Our target is a DinB-like domain-containing protein from the Bacteroidota/Chlorobiota group.

Here is its sequence: MRGSVEGKRMYGLFEDLYDGEPWLGVNMMSNLRKISASQAAARPLENCNTIWEITQHMILWRENVLERLHDKVLMSPEDNYIEKVLDTSSGAWEAVLQELKKSQQDWKAYLENVREEELNKVYGPNNQDYYKHIHGILQHDAYHLGQIILLLKFV

And here is the minibinder we start from: MSRKLALEILDEMTEHYKKRDPEAYEEVKRLRAAVAAIGDEDKEFPSSDPIVLAIQAYGNEATRPPV

This is the structural model for those sequences.
């Protein structure tokens, strides 16, 4: 059987949180599409990341975890994927949103095809199964969406 | 866990801890040396093996995403 029941159910959760109707009532793209590059780059709270920095962090962690699920041995990066944003043009912000879209396409393809036995595999470096990594990145998306929505009140 | 995968994980963990934690760095290097000393290159470790458990204790921290 191609894919799995659990993979397809998690596919639906990833879709909902990205641009659909998740249980929590807000989604990533409806909030990110309505802001400008200058709003994304703004730092209204001095000791907090910007919306831009959080969005890049989400993309890079989505990519890291997806590589782990393809048997790549990866540690957490030193900078935690919090990267300095040098080009804050509208074109650069659009490019970030296109990277997020590509990460979403890659994740959906994985979840559509992942077999049940693969979900039960343990990722060697940390003794956590693939299911926990997938659920973890979904939780991570929701966590940072909450931060983005809070920051939107100040930009 | 195969011997080959164990060595790959230990190499990545060695690099990870080198700048972050000198005590972990030395322990991970010692663990790598012990695995490398096993002459059977096709060795497979069961999940309950103390070597696997030790690798994963350091790996759990080294793979944790801070938010």
């Amino acid at each position: 059987m191609r894919g799995s029941v659990e993979g397809k159910r998690m596919y639906g959760l990833f879709e909902d949180l990205y641009d659909g109707e998740p249980w929590l009532g807000v989604n990533m793209m409806s909030n990110l599409r309505k802001i400008s590059a200058s709003q994304a780059a703004a730092r209204p709270l001095e000791n907090c990341n910007t919306i831009w920095e959080i969005t890049q962090h989400m993309i890079l962690w989505r990519e890291n975890v997806l590589e782990r699920l393809h048997d790549k041995v990866l540690m957490s990066p030193e900078d935690n994927y919090i990267e300095k944003v040098l080009d804050t043009s509208s074109g650069a912000w659009e490019a970030v949103l296109q990277e997020l879209k590509k990460s979403q396409q890659d994740w959906k393809a994985y979840l559509e095809n992942v077999r049940e036995e693969e979900l039960n595999k343990v990722y060697g470096p940390n003794n956590q199964d693939y299911y926990k990594h997938i659920h973890g990145i979904l939780q991570h998306d929701a966590y940072h969406l909450g931060q983005i929505i809070l920051l939107l009140k100040f930009v | 866990m195969s011997r080959k995968l164990a060595l790959e994980i230990l190499d990545e963990m060695t690099e990870h801890y080198k700048k972050r934690d000198p005590e972990a760095y030395e322990e991970v290097k010692r663990l790598r040396a012990a695995v490398a000393a096993i002459g059977d290159e096709d060795k497979e470790f069961p999940s309950s093996d103390p070597i696997v458990l030790a690798i994963q204790a350091y790996g759990n921290e080294a793979t944790r995403p801070p938010v």

Every structure you will meet is a prediction, and every verdict on binding is inferred from those predictions, with nothing measured in the lab.

We begin with the swap Q56N, in the binder's third helix. Q56 makes a hydrogen bond to the backbone of the target's G124 and rests against N127, both in a target loop. The swap is predicted to be tolerated, with no real gain, so the starting design remains the running best. The asparagine bonds to the backbone of both G124 and P125 and lies against N126 and N127. It is one carbon shorter but carries the same amide, which is probably why it can do much the same job.

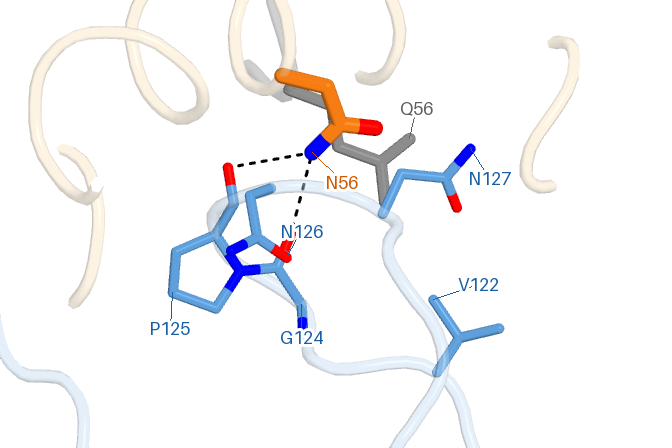
The binder's Q56N beside target residues G124, P125, N126 and N127, with the old side chain in gray, the new one in orange and the target's residues in blue. Only one of the repeated predictions is pictured each time, with dashes for its possible hydrogen bonds; only those that persist from model to model count as bonds in the text.

Now go to the end of that helix for T63W. This threonine is well connected: its backbone bonds to the target's R68 and S76, it sits against R68 and M75, and it makes a hydrogen bond to N126. Predicted affinity decreases sharply, and we discard the swap. The variant cannot be placed on the target with confidence, so there are no new contacts to trust. Most likely a site that suits a small, hydroxyl-bearing side chain has no room for an indole ring.

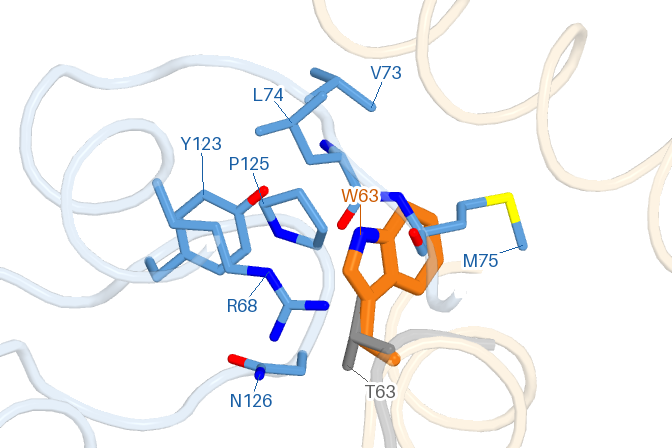
The binder's T63W, with target residues including R68, M75 and N126.

The next trial is T63R, which puts a long, flexible, positively charged side chain in place of that same threonine between the target's R68, M75 and N126. This variant is a far poorer predicted binder, and it too lacks a reliable placement. Size is a plausible problem for both replacements, and arginine would also bring its charge close to that of the target's R68. We keep the threonine.

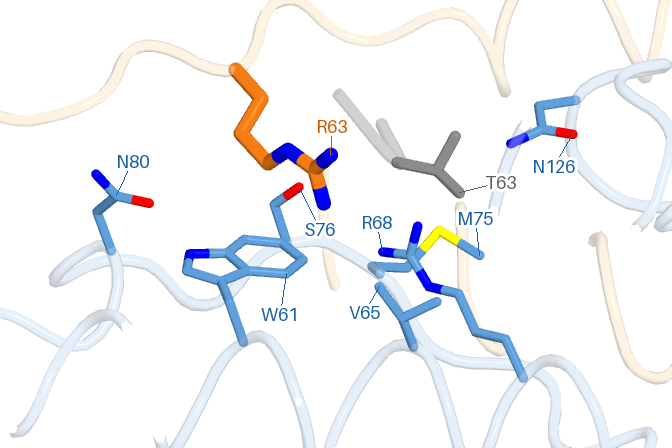
The binder's T63R, laid onto the earlier design's pose, with target residues including R68, M75, S76 and N126.

One residue back, we try A62D. The binder's A62 meets the target through a backbone-to-backbone hydrogen bond with S76. Computed binding goes down, and the alanine stays. Looking only at the aspartate, you might have expected otherwise: it forms a salt bridge with the target's R68, touches M75 and S76, and hydrogen-bonds to S76. The binder's H16 also gains a bond to the S76 backbone. But next door, the binder's T63 loses its backbone bond to R68 and its packing against R68 and M75. The salt bridge seems to come at the expense of a more valuable arrangement.

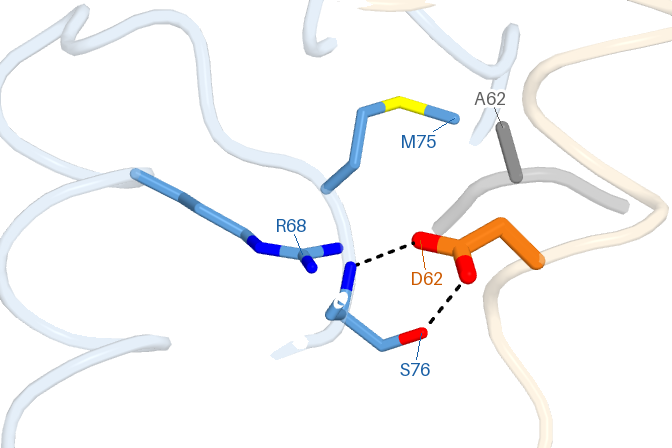
The binder's A62D, with target residues R68, M75 and S76.

Here are three swaps together: E8I, G59S and T63D. In the binder's first helix, E8 leans on the target's V73. In the third, G59 only grazes the target's P125 and N126, while T63 has its contacts with R68, M75, S76 and N126. The combination is predicted to be severely damaging and is dropped. No dependable complex emerges. Given the earlier trials, losing the threonine is a natural suspect, even to a residue as small as aspartate, but we cannot separate it from the other two swaps.

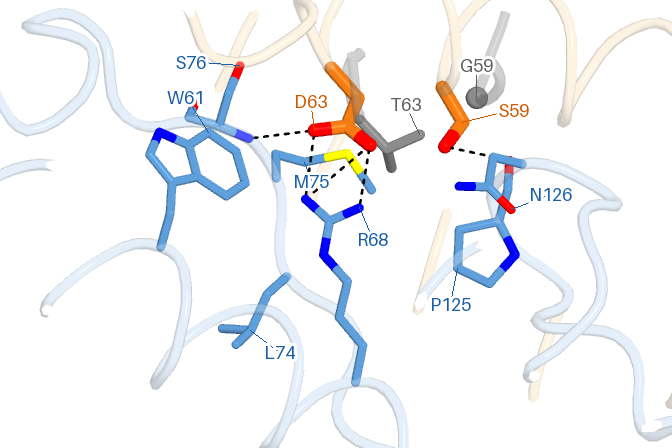
The binder's T63D and G59S, with target residues including R68, M75, P125 and N126.

We move into the binder's C-terminal tail with P65L. The proline lies against W61, on one of the target's helices. This swap is predicted to boost binding, and it gives us a new running best. Leucine keeps the contact with W61 and also reaches the target's H140. A longer, branched hydrophobic side chain probably covers these aromatic rings better than proline's compact ring can.

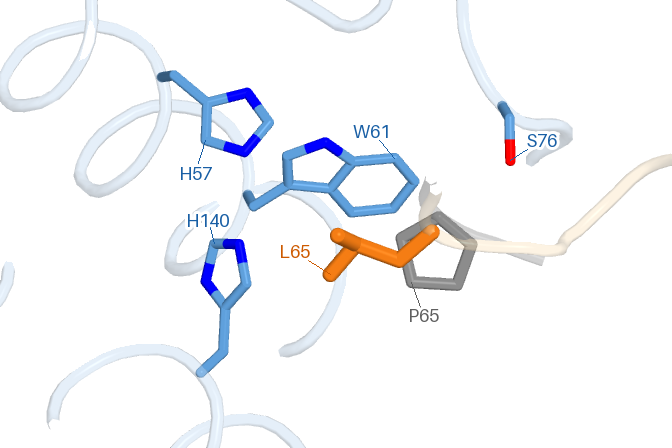
The binder's P65L, with target residues H57, W61, S76 and H140.

On that background come E8P, E12D and A62Q. The binder's E8 touches the target's V73, its E12 touches V73 and M75, and its A62 bonds through the backbone to S76. Computed binding goes down steeply, and none of the three is kept. The position of this variant on the target is too uncertain to read contacts from. Proline could disrupt the first helix, and glutamine could disturb the region around the binder's T63, as aspartate appeared to, but this trial cannot assign the blame.

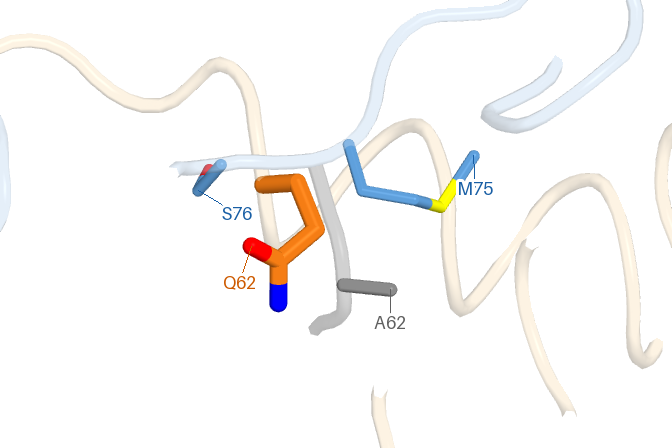
The binder's A62Q, laid onto the earlier design's pose, with target residues M75 and S76.

Next we combine T14I, Q56N and P66G. T14, in the binder's first helix, has no lasting contact with the target. Q56 still engages the target's G124 and N127, and the tail residue P66 touches the target's N80 and bonds to it through the backbone. Predicted affinity increases, and all three swaps enter the running best.

The new I14 stays out of the interface, and N56 makes the same contacts it made alone. The backbone of G66 now bonds to the target's H57 and H140 instead of N80, while the binder's T63 gives up its packing on R68. Glycine's flexibility may let the tail settle against those histidines. That is an appealing explanation, since Q56N alone changed little, but neither P66G nor T14I is tested alone, so the gain belongs to the set.

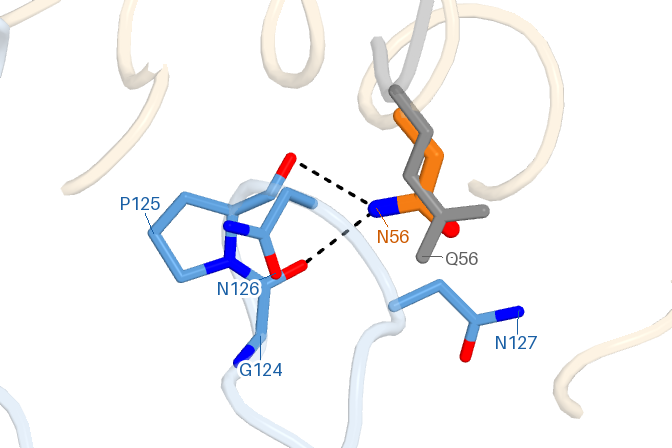
The binder's Q56N, with target residues G124, P125, N126 and N127.

Back in the third helix, the swap is N60M. In the running best, the binder's N60 rests against the target's N126. The result is a better predicted binder, and we carry it forward. Methionine lies against the target's Q128. Elsewhere, the binder's L65 gains contact with the target's G136, and its T63 loses the backbone bond to S76. A flexible, nonpolar side chain can cover the carbon portion of a glutamine without needing a hydrogen-bond partner, which may explain the gain, although the shift at L65 could contribute too.

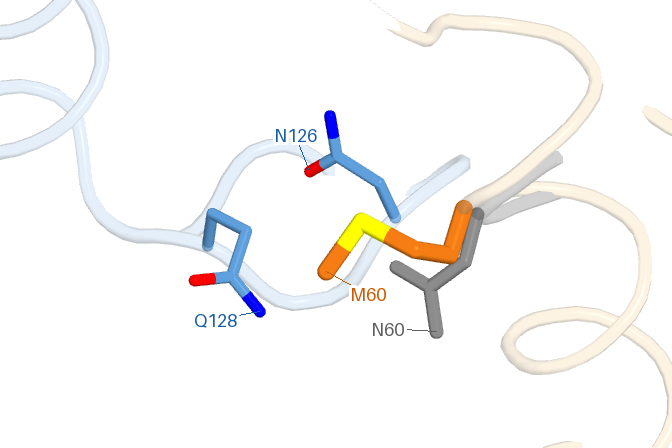
The binder's N60M, with target residues N126 and Q128.

The following trial brings E12A, E15K and P46E. Of these binder residues, only E12 is in steady contact with the target, at V73 and M75. E15 is in the first helix and P46 is in a loop. Computed binding is essentially unchanged, so the running best stands. Alanine still touches M75 but no longer V73, and neither K15 nor E46 finds a steady partner. Unless the effects cancel, little seems to depend on these side chains.

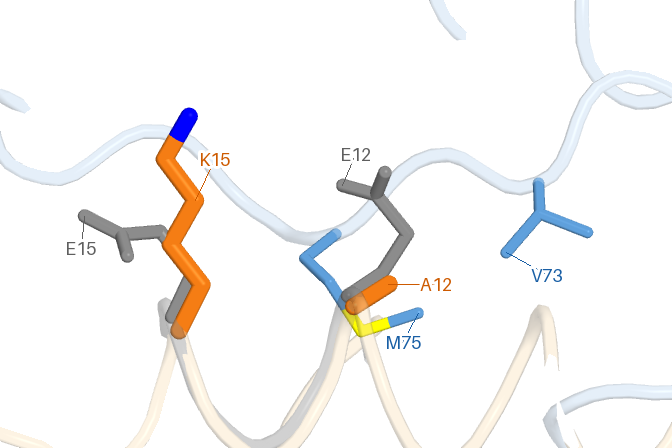
The binder's E12A and E15K, with target residues V73 and M75.

What about M13L? The binder's M13, in the first helix, sits against the target's M75. Predicted affinity holds about level, and we do not adopt the swap. Leucine touches M75 as well, and the binder's T63 regains its packing on the target's R68. Apparently either of these similarly sized hydrophobic residues will serve.

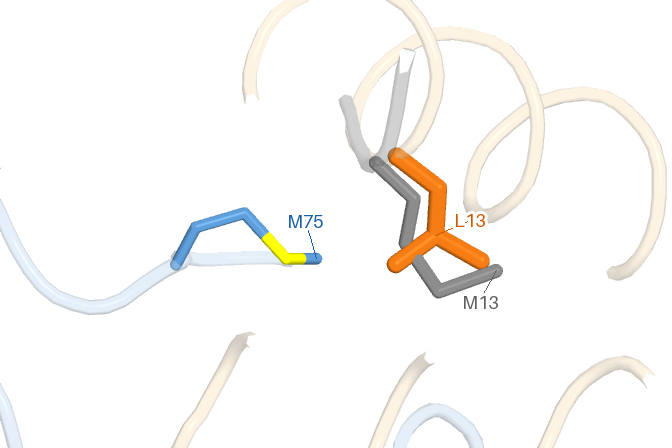
The binder's M13L, with target residue M75.

Now we take E12A by itself, removing the glutamate that lies across the target's V73 and M75. It is predicted to be tolerated but offers no advantage, so the running best is unchanged. Again alanine retains only the M75 contact. This suggests more directly that neither the negative charge nor the reach to V73 matters much at this position.

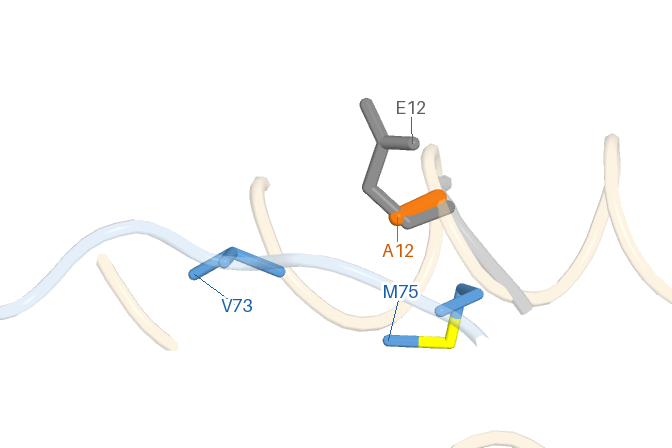
The binder's E12A, with target residues V73 and M75.

Then comes V28T, in the binder's second helix, where the valine makes no persistent contact with the target. The swap is predicted to diminish binding greatly, and we leave it behind. Threonine makes no steady contact either. The binder's L65 loses touch with the target's G136, and its T63 gains packing on N126, but such small shifts do not explain so large a drop. A hydroxyl in place of a methyl might disturb the binder's own packing, though that is only a guess.

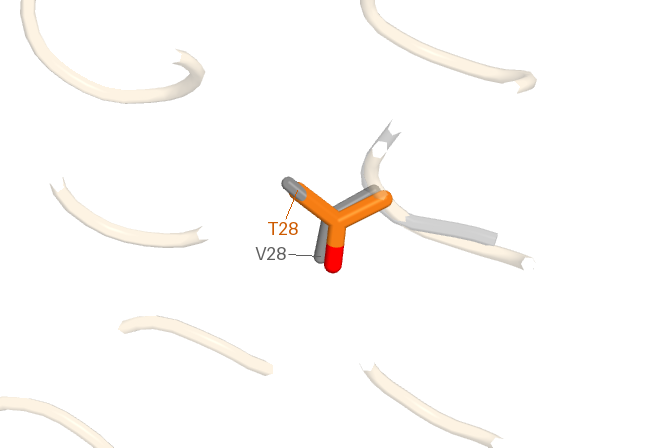
The binder's V28T, with no target residue near enough to be drawn.

We return to the glutamate beside the target's V73 and M75 with E12V. The variant is neither a better nor a poorer predicted binder, and the glutamate stays. Valine touches both target residues, and the binder's A62 picks up a contact with M75. You might expect hydrophobic neighbors to reward a hydrophobic residue, but with glutamate, alanine and valine faring alike, this position appears permissive.

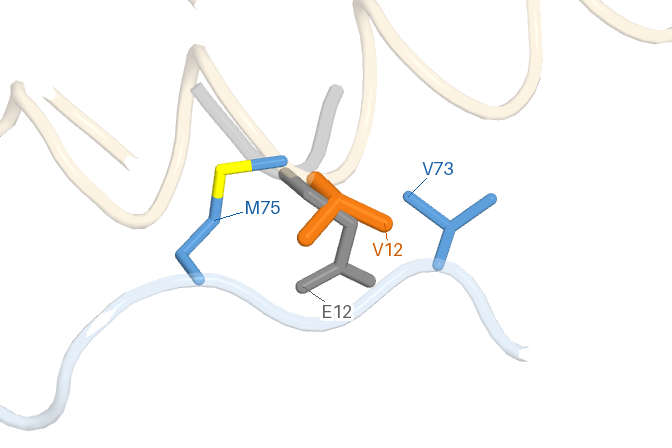
The binder's E12V, with target residues V73 and M75.

Now we put E12A, M13L and V28T together. The binder's E12 touches the target's V73 and M75, its M13 touches M75, and its V28 has no steady target contact. Computed binding hardly moves, and we keep the running best. A12 and L13 both touch M75, T28 remains out of contact, and the binder's H16 loses its bond to the target's S76 backbone. Notice that the heavy penalty for V28T alone has vanished. The contacts do not tell us why. That penalty may depend on the surrounding sequence or on variability in the prediction, so we cannot call the valine essential.

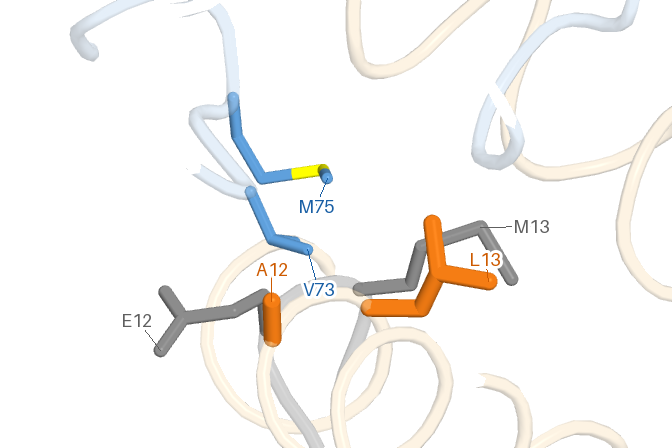
The binder's E12A and M13L, with target residues V73 and M75.

Consider K18E, D21N and A34S, in the binder's first helix, the loop after it and the second helix, respectively. None of the original residues has a stable contact with the target. The set is predicted to be tolerated, without improving on the running best. The replacements make no stable contacts either, which is probably why even a charge reversal passes with so little effect.

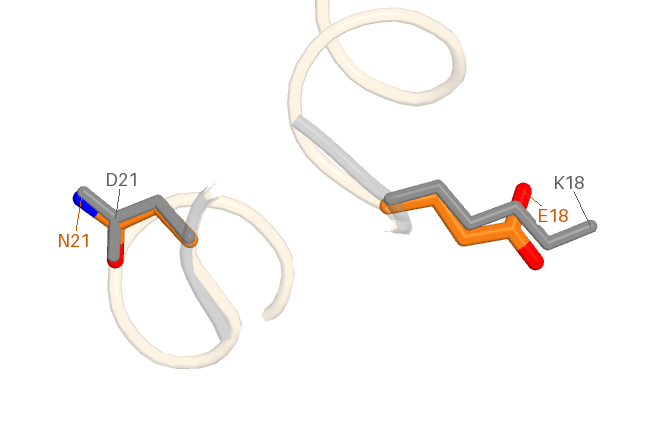
The binder's K18E and D21N, with no target residue near enough to be drawn.

The best design overall is therefore the one we reached with N60M. It carries T14I, Q56N, N60M, P65L and P66G, is a far better predicted binder than the start, and has a confidently modelled interface.

Here is its sequence: MSRKLALEILDEMIEHYKKRDPEAYEEVKRLRAAVAAIGDEDKEFPSSDPIVLAINAYGMEATRLGV

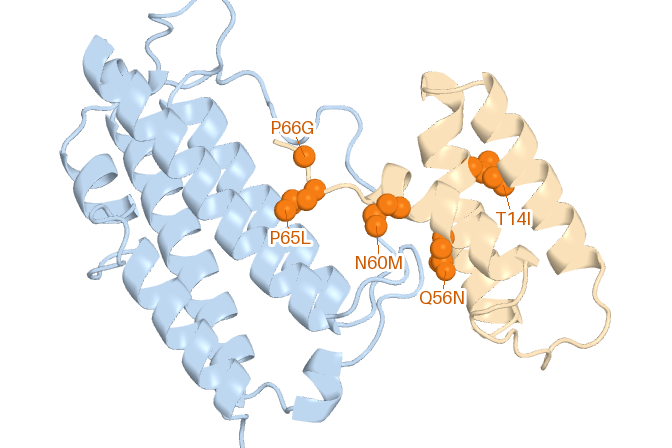
The whole final complex, with the target in pale blue, the binder in pale orange and the side chains that differ from the start as orange spheres.

So what does this target want from a binder? The predictions favor a close fit at the end of the third helix: alanine at binder position 62, with its backbone bonded to the target's S76, and threonine at 63, engaging the target's R68, M75 and N126. They favor methionine at 60, against the target's Q128, and either amide at 56, bonded to the target's backbone around G124.

In the tail, they favor leucine at 65, which ends up against the target's W61, G136, I137 and H140. Glycine at 66, whose backbone bonds to the target's H57 and H140, has support only as part of a combination. The binder's R64 and V67, never varied, add backbone bonds to the target's S76 and N80, respectively. The first helix covers the target's V73 and M75 with more freedom: methionine or leucine works at 13, and glutamate, alanine or valine at 12.

The predictions argue against bulky or charged replacements at binder position 63, and against aspartate at 62, despite its salt bridge. They also advise caution with proline in the first helix and threonine at 28, though the evidence there is confounded or mixed.